# Reshaping a nanobody against a Clp1 beta-sandwich domain

The target was a Clp1 N-terminal beta-sandwich domain-containing protein from Brachionus, possibly just one domain of it.

Target sequence: MQEFTLEPLTELRIETSVKCTLQLKSGFAEIFGTELSKNKDYTFPNGGKFAAFTWHGCTITISFLKKKII

Starting nanobody: QVKLEESGGGSVQTGGSLRLTCAASGRTSSIIHVGWFRQAPGKEREFVSGIRLSDGSTGYADSVKGRFTISRDNAKNTVDLQMNSLKPEDTAIYYCAATDPGYSGRYGIGKKYWGQGTQVTVSS

A model of the two together, with the target as the first chain:
């Protein structure tokens, strides 16, 4: 799990080869024009290309779900 | 590689209006957002307004909503900030900023480019 702090007018672009989960921890962010809720899991499939954008600044976390049961 | 040039700053009395213009030149094809920040003496630079070039969506700081309007001019390749009902607390250096997408492997944070700034002074 990695944490990113974004300044206003900034986006985090993600191009993932594995399933990933994103949470908004503080501030405001949107993906494809849809405002995110804080501390809610947003899951994206492998091969996804997306961006989290913020007008006002935010902190988000991303976890990449690449581990298998061993 | 991207140059941003602000114009339209100056002095005005409380209640007055100013229009700032940000002109972008150089390698502008990757720019996705353009906006304005301001910095008053002794304060941190703060977000004022921004526009997404792909769909025209806008954002505003609460302190300027209803008084400031950001717009773009496709023909001139400019972004304008119309500032109405100006107050002394709007006094600051206003900076144009532009962002592009950034990639660093799996993910990337977009890079921000800054203009030199233009002074806005609002007297009582």
């Amino acid at each position: 799990m990695q944490e990113f702090t974004l300044e206003p007018l900034t986006e985090l672009r993600i191009e993932t080869s594995v399933k990933c989960t994103l949470q908004l921890k503080s501030g405001f962010a949107e993906i494809f024009g849809t405002e995110l809720s804080k501390n809610k899991d947003y899951t994206f499939p492998n091969g996804g290309k997306f961006a989290a954008f913020t007008w006002h600044g935010c902190t988000i976390t991303i976890s990449f779900l690449k581990k298998k049961i061993i | 590689q991207v140059k941003l040039e602000e114009s339209g700053g100056g002095s005005v009395q409380t209640g007055g209006s100013l229009r700032l213009t940000c002109a972008a030149s150089g390698r502008t094809s990757s720019i996705i957002h353009v906006g304005w920040f301001r910095q008053a003496p002794g304060k941190e630079r703060e977000f004022v307004s921004g526009i997404r070039l792909s769909d025209g969506s806008t954002g505003y700081a609460d302190s300027v909503k209803g008084r400031f309007t950001i717009s773009r001019d496709n023909a001139k390749n400019t972004v304008d900030l119309q500032m109405n009902s100006l107050k002394p607390e709007d006094t600051a250096i206003y900076y144009c900023a532009a962002t592009d997408p950034g990639y660093s492997g799996r993910y990337g944070i977009g890079k921000k480019y800054w203009g030199q700034g233009t002074q806005v002074t609002v007297s009582s």

The site comprised the target's strand from Leu9 to Thr16 and neighbors including Phe4, Pro8, Phe53, Trp55 and Phe64. Numbering runs sequentially along each chain, without an antibody scheme, and all substitutions are in the nanobody. The structures were computed, so every effect on binding is a prediction, not a measurement.

## Y107I and G110S

In the starting design's CDR3, Tyr107 hydrogen-bonded to target Gln2 and lay against Phe4, Leu12 and Ile14, while Gly110 paired backbone to backbone with target Glu11. With Y107I and G110S, predicted affinity was higher, and this variant became the current lead.

Ile107 gave up Gln2 but kept the hydrophobic contacts, and Ser110 added a hydrogen bond to Glu11's backbone. A better-secured strand may explain the gain, though neither substitution was tested alone.

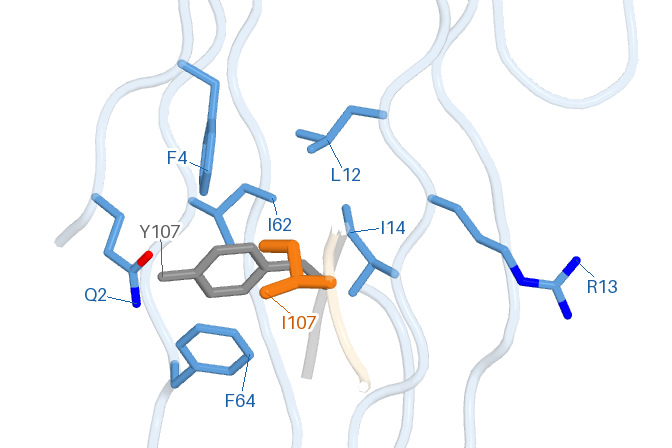
Y107I near target Phe4, Leu12 and Ile14, with the old side chain gray, the new one orange and target residues blue. Throughout, dashed lines are the polar contacts of just the one model drawn; some don't hold up in repeat predictions, and the text doesn't count them.

## Y103A and R106Y

Tyr103 only grazed target Arg13, and Arg106 shared a backbone hydrogen bond with target Glu15. Y103A with R106Y was predicted to be tolerated, leaving the lead unchanged.

Ala103 made no lasting contact, while Tyr106 kept the bond and reached target Phe64. Apparently neither original side chain was essential.

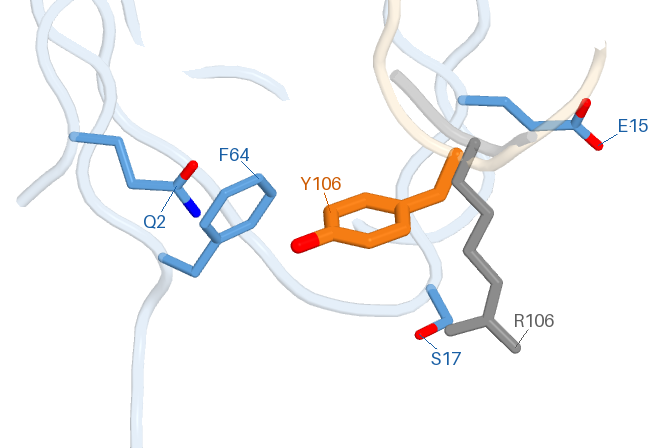
R106Y near target Glu15 and Phe64.

## G50N and R106K

Gly50, in CDR2, sat at the fringe of target Leu9 and Trp55, and Arg106 held its backbone bond to Glu15. G50N with R106K came out far behind in the prediction.

The nanobody could not be placed reliably. Since lysine resembles arginine, crowding at position 50 seemed the likelier cause.

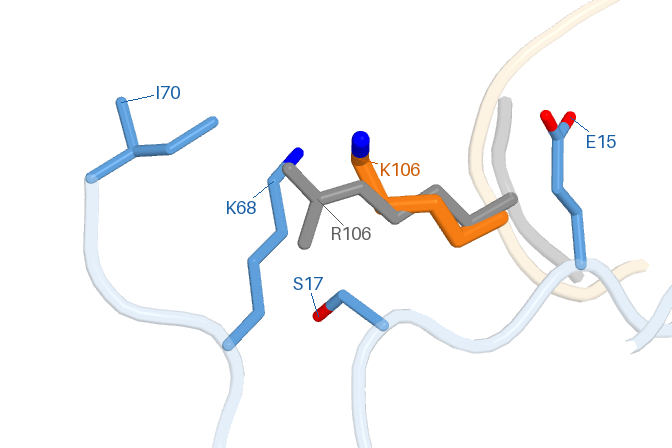
R106K near target Glu15 and Ser17.

## Y103Q and S110M

Y103Q changed the tyrosine skimming target Arg13, and S110M the serine bonded twice to target Glu11. Predicted affinity was much lower.

Gln103 had no stable partner. Met110 kept the backbone pairing and leaned on Glu11 and Arg13, but serine's extra bond disappeared, as did Ile107's contact with target Leu12. The longer side chain may have disturbed the loop's seating.

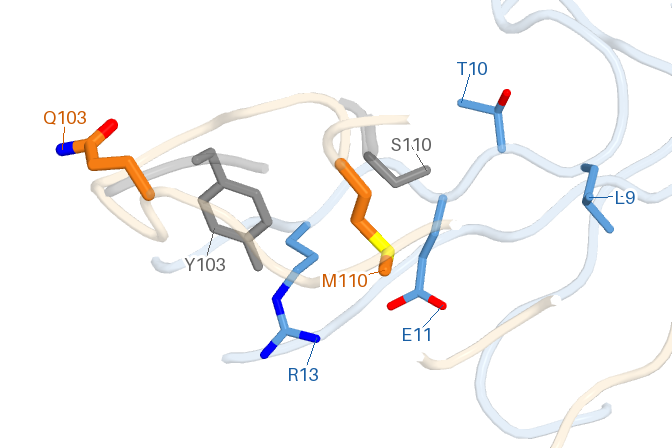
S110M and Y103Q near target Glu11 and Arg13.

## V34N, A97T, I107V and K112H

Val34 and Ala97 brushed target Leu9, and Ile107 covered Phe4, Leu12 and Ile14. Lys112 formed a salt bridge with target Glu7 and bonded to Pro8's backbone. Together, V34N, A97T, I107V and K112H came out level in the prediction, so the lead stayed.

Asn34 and Thr97 remained peripheral, and Val107 held the hydrophobic patch, adding Phe64. His112 lost the salt bridge but kept the Pro8 bond and met Leu9 and Thr10, suggesting that the charge pair was replaceable.

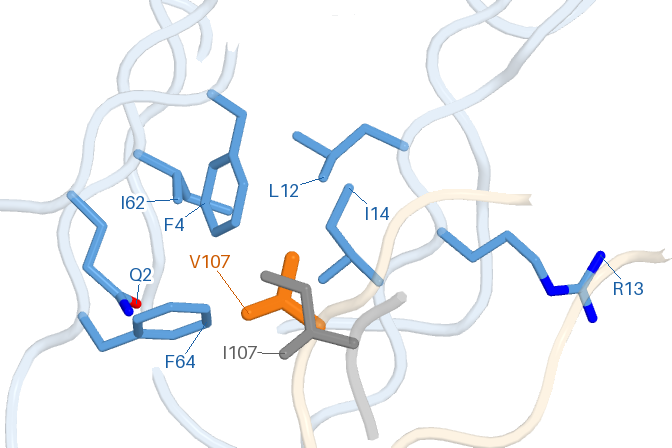
I107V among target Phe4, Leu12, Ile14 and Phe64.

## I32K, R106V, I107Y and S110P

Ile32 rested against target Glu11, Arg106 and Ser110 bonded to the target strand, and Ile107 occupied the hydrophobic patch. The combination of I32K, R106V, I107Y and S110P was predicted to be severely damaging.

Lys32 gained a salt bridge with Glu11 but approached the like-charged Arg13, and Tyr107 regained Gln2. The strand bonds at 106 and 110 both vanished, plausibly the main cost; proline has no backbone NH to donate.

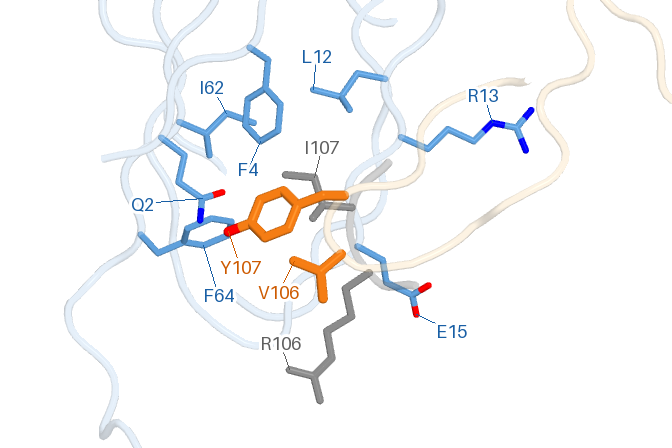
I107Y and R106V near target Gln2, Phe4, Glu15 and Phe64.

## I51L and Y103H

Ile51 lay at the edge of target Trp55, and Tyr103 at the edge of Arg13. After I51L and Y103H, predicted affinity was about the same, and the lead was retained.

Leu51 remained marginal and His103 found no regular partner, consistent with both positions lying outside the core interface.

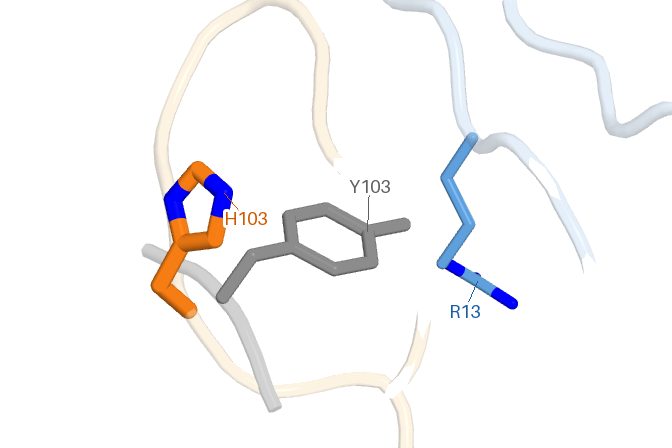
Y103H near target Arg13.

## G50I, S57G, T58I and I107F

Gly50, Ser57 and Thr58 all bordered target Trp55, while Ile107 sat on the patch around Phe4. The variant carrying G50I, S57G, T58I and I107F fell far behind in the prediction.

No dependable binding mode emerged. Any of the four could have contributed, but this was a second loss of placement with a side chain added at 50.

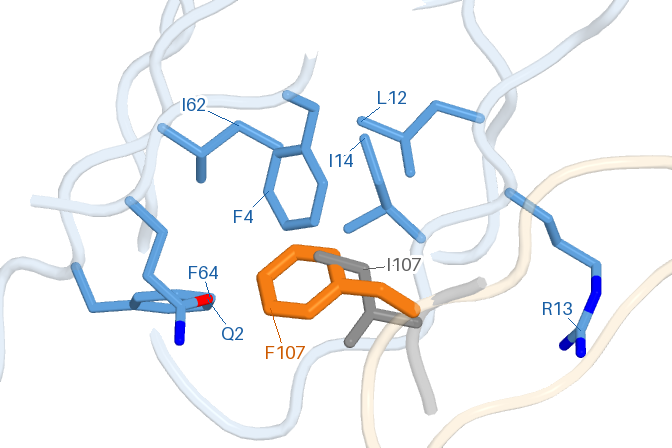
I107F near target Phe4, Leu12 and Ile14.

## T58V, I107E, G108F and S110Y

Thr58 skirted target Trp55, Ile107 supplied hydrophobic contact, and Gly108 and Ser110 paired with the backbones of target Arg13 and Glu11. Predicted affinity dropped sharply with T58V, I107E, G108F and S110Y.

Val58 stayed peripheral, but CDR3 rearranged. Glu107 disengaged, Phe108 moved onto Phe4 and Leu12, and Tyr110 bonded to Glu7. The backbone bonds at 106, 108 and 110 were all lost. A charge facing a greasy patch, together with two bulky rings, probably forced the shift.

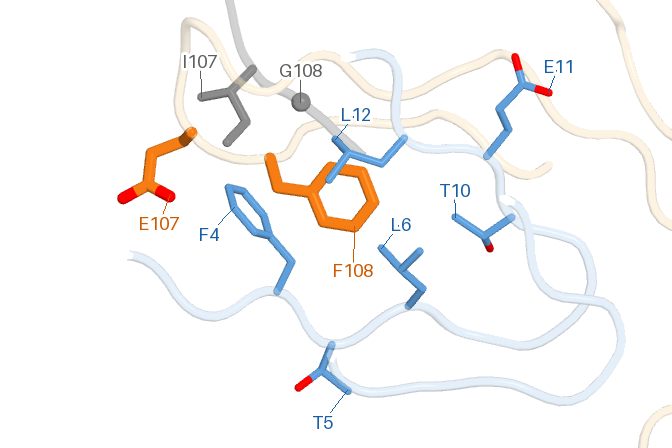
G108F and I107E near target Phe4, Leu6, Thr10 and Leu12, with the old binder laid onto the new pose.

## G35S and G108S

Gly35 lay just within reach of target Leu9, and Gly108 paired with Arg13's backbone. G35S with G108S was predicted to be highly damaging.

The modeled complex was too uncertain to read. Glycine can fit where other residues cannot, but this variant alone could not show which position mattered.

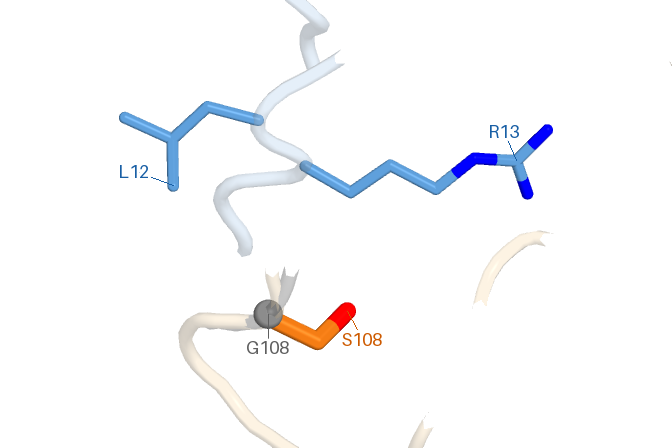
G108S near target Leu12 and Arg13.

## H33Y, T99V, D100T and R106T

His33 contacted target Leu9 and Phe53, Thr99 also met Leu9, Asp100 had no consistent partner, and Arg106 bonded to Glu15's backbone. H33Y, T99V, D100T and R106T were jointly predicted to be advantageous, and this variant became the current lead.

Tyr33 extended to Trp55, Val99 offered Leu9 a wholly nonpolar side chain, and Thr100 stayed clear. Thr106 kept the backbone bond and, along with Ile107, reached Phe64. Fuller hydrophobic coverage may explain the gain, which came even as Lys112 lost its salt bridge and Ile107 left Ile14. No single substitution could be credited.

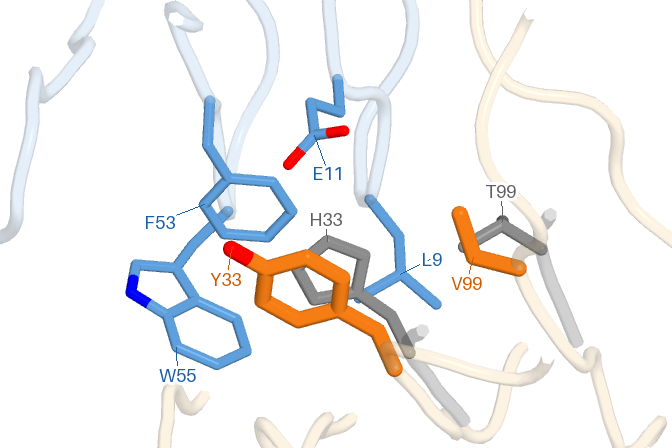
H33Y and T99V near target Leu9, Phe53 and Trp55.

## Y33M, V34W, I107Q and S110H

Tyr33 spanned target Leu9, Phe53 and Trp55, with Val34 at Leu9's margin. Ile107 covered Phe4, Leu12 and Phe64, and Ser110 held Glu11. With Y33M, V34W, I107Q and S110H, predicted affinity was far lower.

Met33 lost Trp55, Trp34 added little, and Gln107 exchanged Leu12 and Phe64 for Ile14. His110 bonded to Glu11 without the backbone pairing. Both hydrophobic contact and strand pairing appeared to suffer.

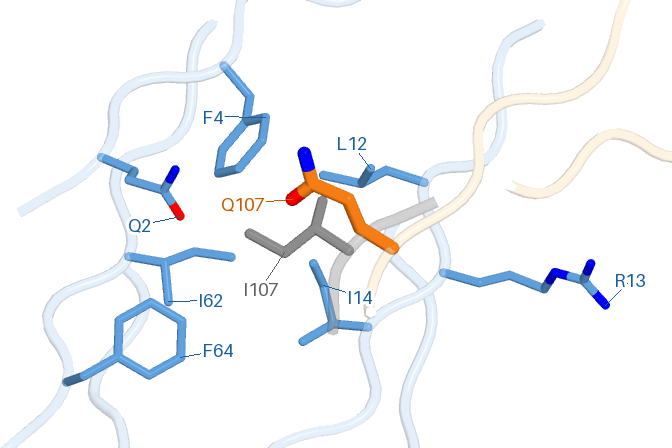
I107Q near target Phe4, Leu12, Ile14 and Phe64.

## G35E and T58Y

Gly35 had only glancing contact with target Leu9, as did Thr58 with Trp55. G35E with T58Y came out well behind in the prediction, by a large margin.

Once more, a variant replacing Gly35 could not be docked with confidence. A charged side chain may have had no room beside Leu9, although Tyr58 could also have interfered.

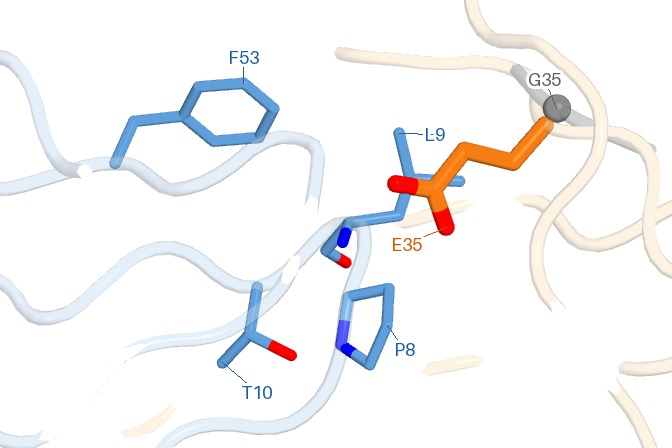
G35E near target Pro8, Leu9 and Phe53, with the variant laid onto the earlier design's pose.

## Y33F, T106K, I109H and K112Y

Tyr33 reached target Trp55, Thr106 touched Phe64, and Ile109 rested on Phe4 and Leu12. Lys112 bonded to Thr10 and the backbones of Pro8 and Leu9. The set Y33F, T106K, I109H and K112Y was predicted to be strongly damaging.

Phe33 lost Trp55 while gaining Thr10 and Glu11, and Lys106 lost Phe64. His109 kept its neighbors but was more polar, and Tyr112 retained only the Pro8 hydrogen bond. These losses may have added up.

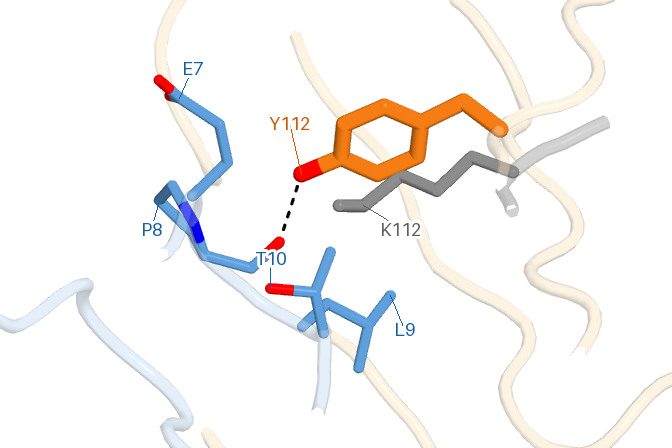
K112Y near target Glu7, Pro8, Leu9 and Thr10.

## S57A and Y103E

Ser57 grazed target Trp55, and Tyr103 by now had no persistent contact. S57A and Y103E left predicted affinity essentially unchanged, and the lead stood.

Ala57 stayed marginal, and Glu103 formed no lasting salt bridge with target Arg13, probably because it sat too far out.

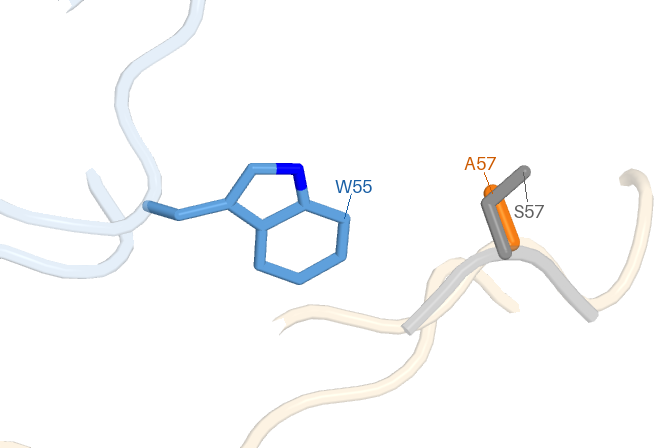
S57A near target Trp55.

## I51L, P101Y, I107V and G108R

Ile51 bordered target Trp55, and Pro101 bordered Glu11 and Arg13. Ile107 sat on the hydrophobic patch, and Gly108 paired with Arg13. For I51L, P101Y, I107V and G108R together, predicted affinity was lower.

Leu51 and Val107 preserved their contacts, Tyr101 met Arg13, and Arg108 kept the backbone bond while adding a salt bridge to Glu15. The contacts did not explain the decline. Since I51L and I107V had appeared in tolerated variants, suspicion fell on the other two.

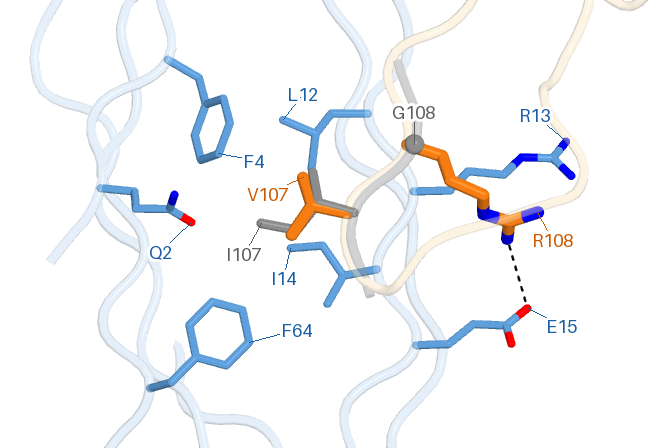
I107V and G108R near target Phe4, Leu12, Arg13 and Glu15.

## G50A, V99L, G105Y and K112Y

Gly50 lay near target Leu9 and Trp55, Val99 pressed against Leu9, Gly105 skimmed Glu15, and Lys112 bonded along Pro8 to Thr10. G50A, V99L, G105Y and K112Y put the variant far behind in the prediction.

Its position on the target was unresolved, as with both earlier Gly50 variants. Even alanine may be too large there, though the other three substitutions also added bulk.

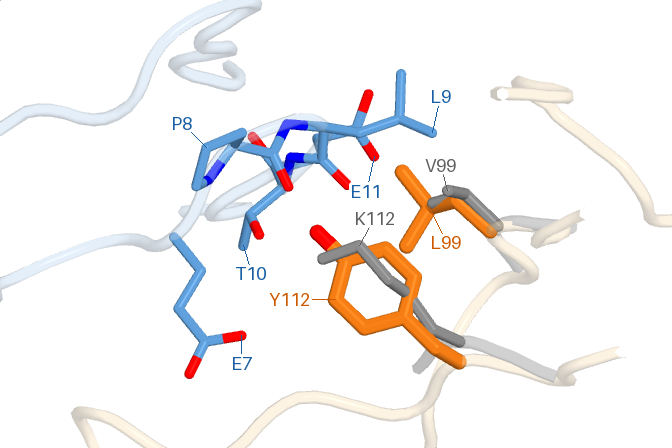
K112Y and V99L near target Pro8, Leu9 and Thr10, with the variant laid onto the earlier design's pose.

## S57A and G108S

Ser57 lightly contacted target Trp55, and Gly108 held the backbone bond to Arg13. S57A with G108S was predicted to be tolerated, without displacing the lead.

Ala57 remained peripheral, and Ser108 preserved the bond. Serine therefore seemed to fit at 108, pointing to G35S as the likelier problem in the earlier pair, though the lead had since changed.

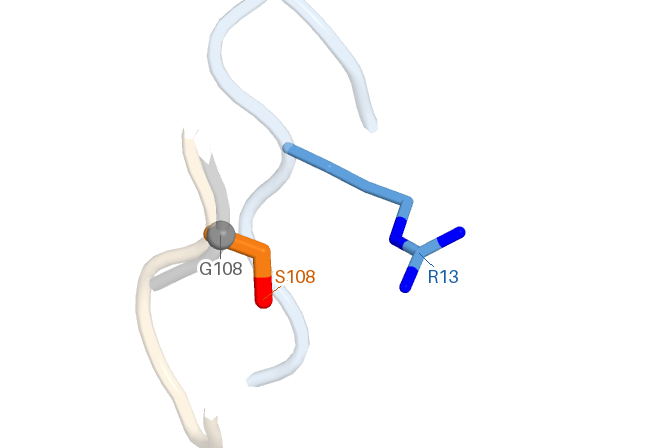
G108S beside target Arg13.

## What the predictions favor

The best design carried Y107I and G110S, followed by H33Y, T99V, D100T and R106T. It came out far ahead of the start in the prediction, with a confidently modeled interface.

Final nanobody: QVKLEESGGGSVQTGGSLRLTCAASGRTSSIIYVGWFRQAPGKEREFVSGIRLSDGSTGYADSVKGRFTISRDNAKNTVDLQMNSLKPEDTAIYYCAAVTPGYSGTIGISKKYWGQGTQVTVSS

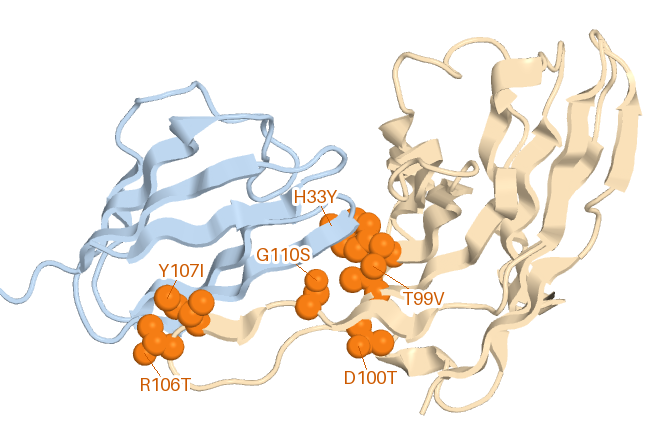
The final complex, with the target pale blue, the binder pale orange and side chains that differ from the start as orange spheres.

The predictions favor a CDR3 that pairs with the target's strand, through backbone bonds from binder positions 106, 108 and 110 to target Glu15, Arg13 and Glu11. Position 106 accepted varied side chains, 108 suited glycine or serine, and 110 did best with serine. Between them, branched hydrophobic residues, isoleucine or valine at 107 and isoleucine at 109, covered target Phe4, Leu12 and Phe64.

They also favor enclosing target Leu9 and its neighbors Pro8, Phe53 and Trp55 with the binder's Tyr33, Phe37, Phe47 and Val99. Binder Lys112 supplied hydrogen bonds alongside, and Arg52, never varied, kept a salt bridge to target Glu30. Positions 57 and 103 appeared permissive.

The changes to avoid, inferred from variants with several substitutions, are side chains at binder Gly35 or Gly50, polar residues at 107, bulk at 108, and proline or large residues at 110. Added salt bridges brought no predicted gain, whereas intact strand pairing with close hydrophobic contact marked both improvements.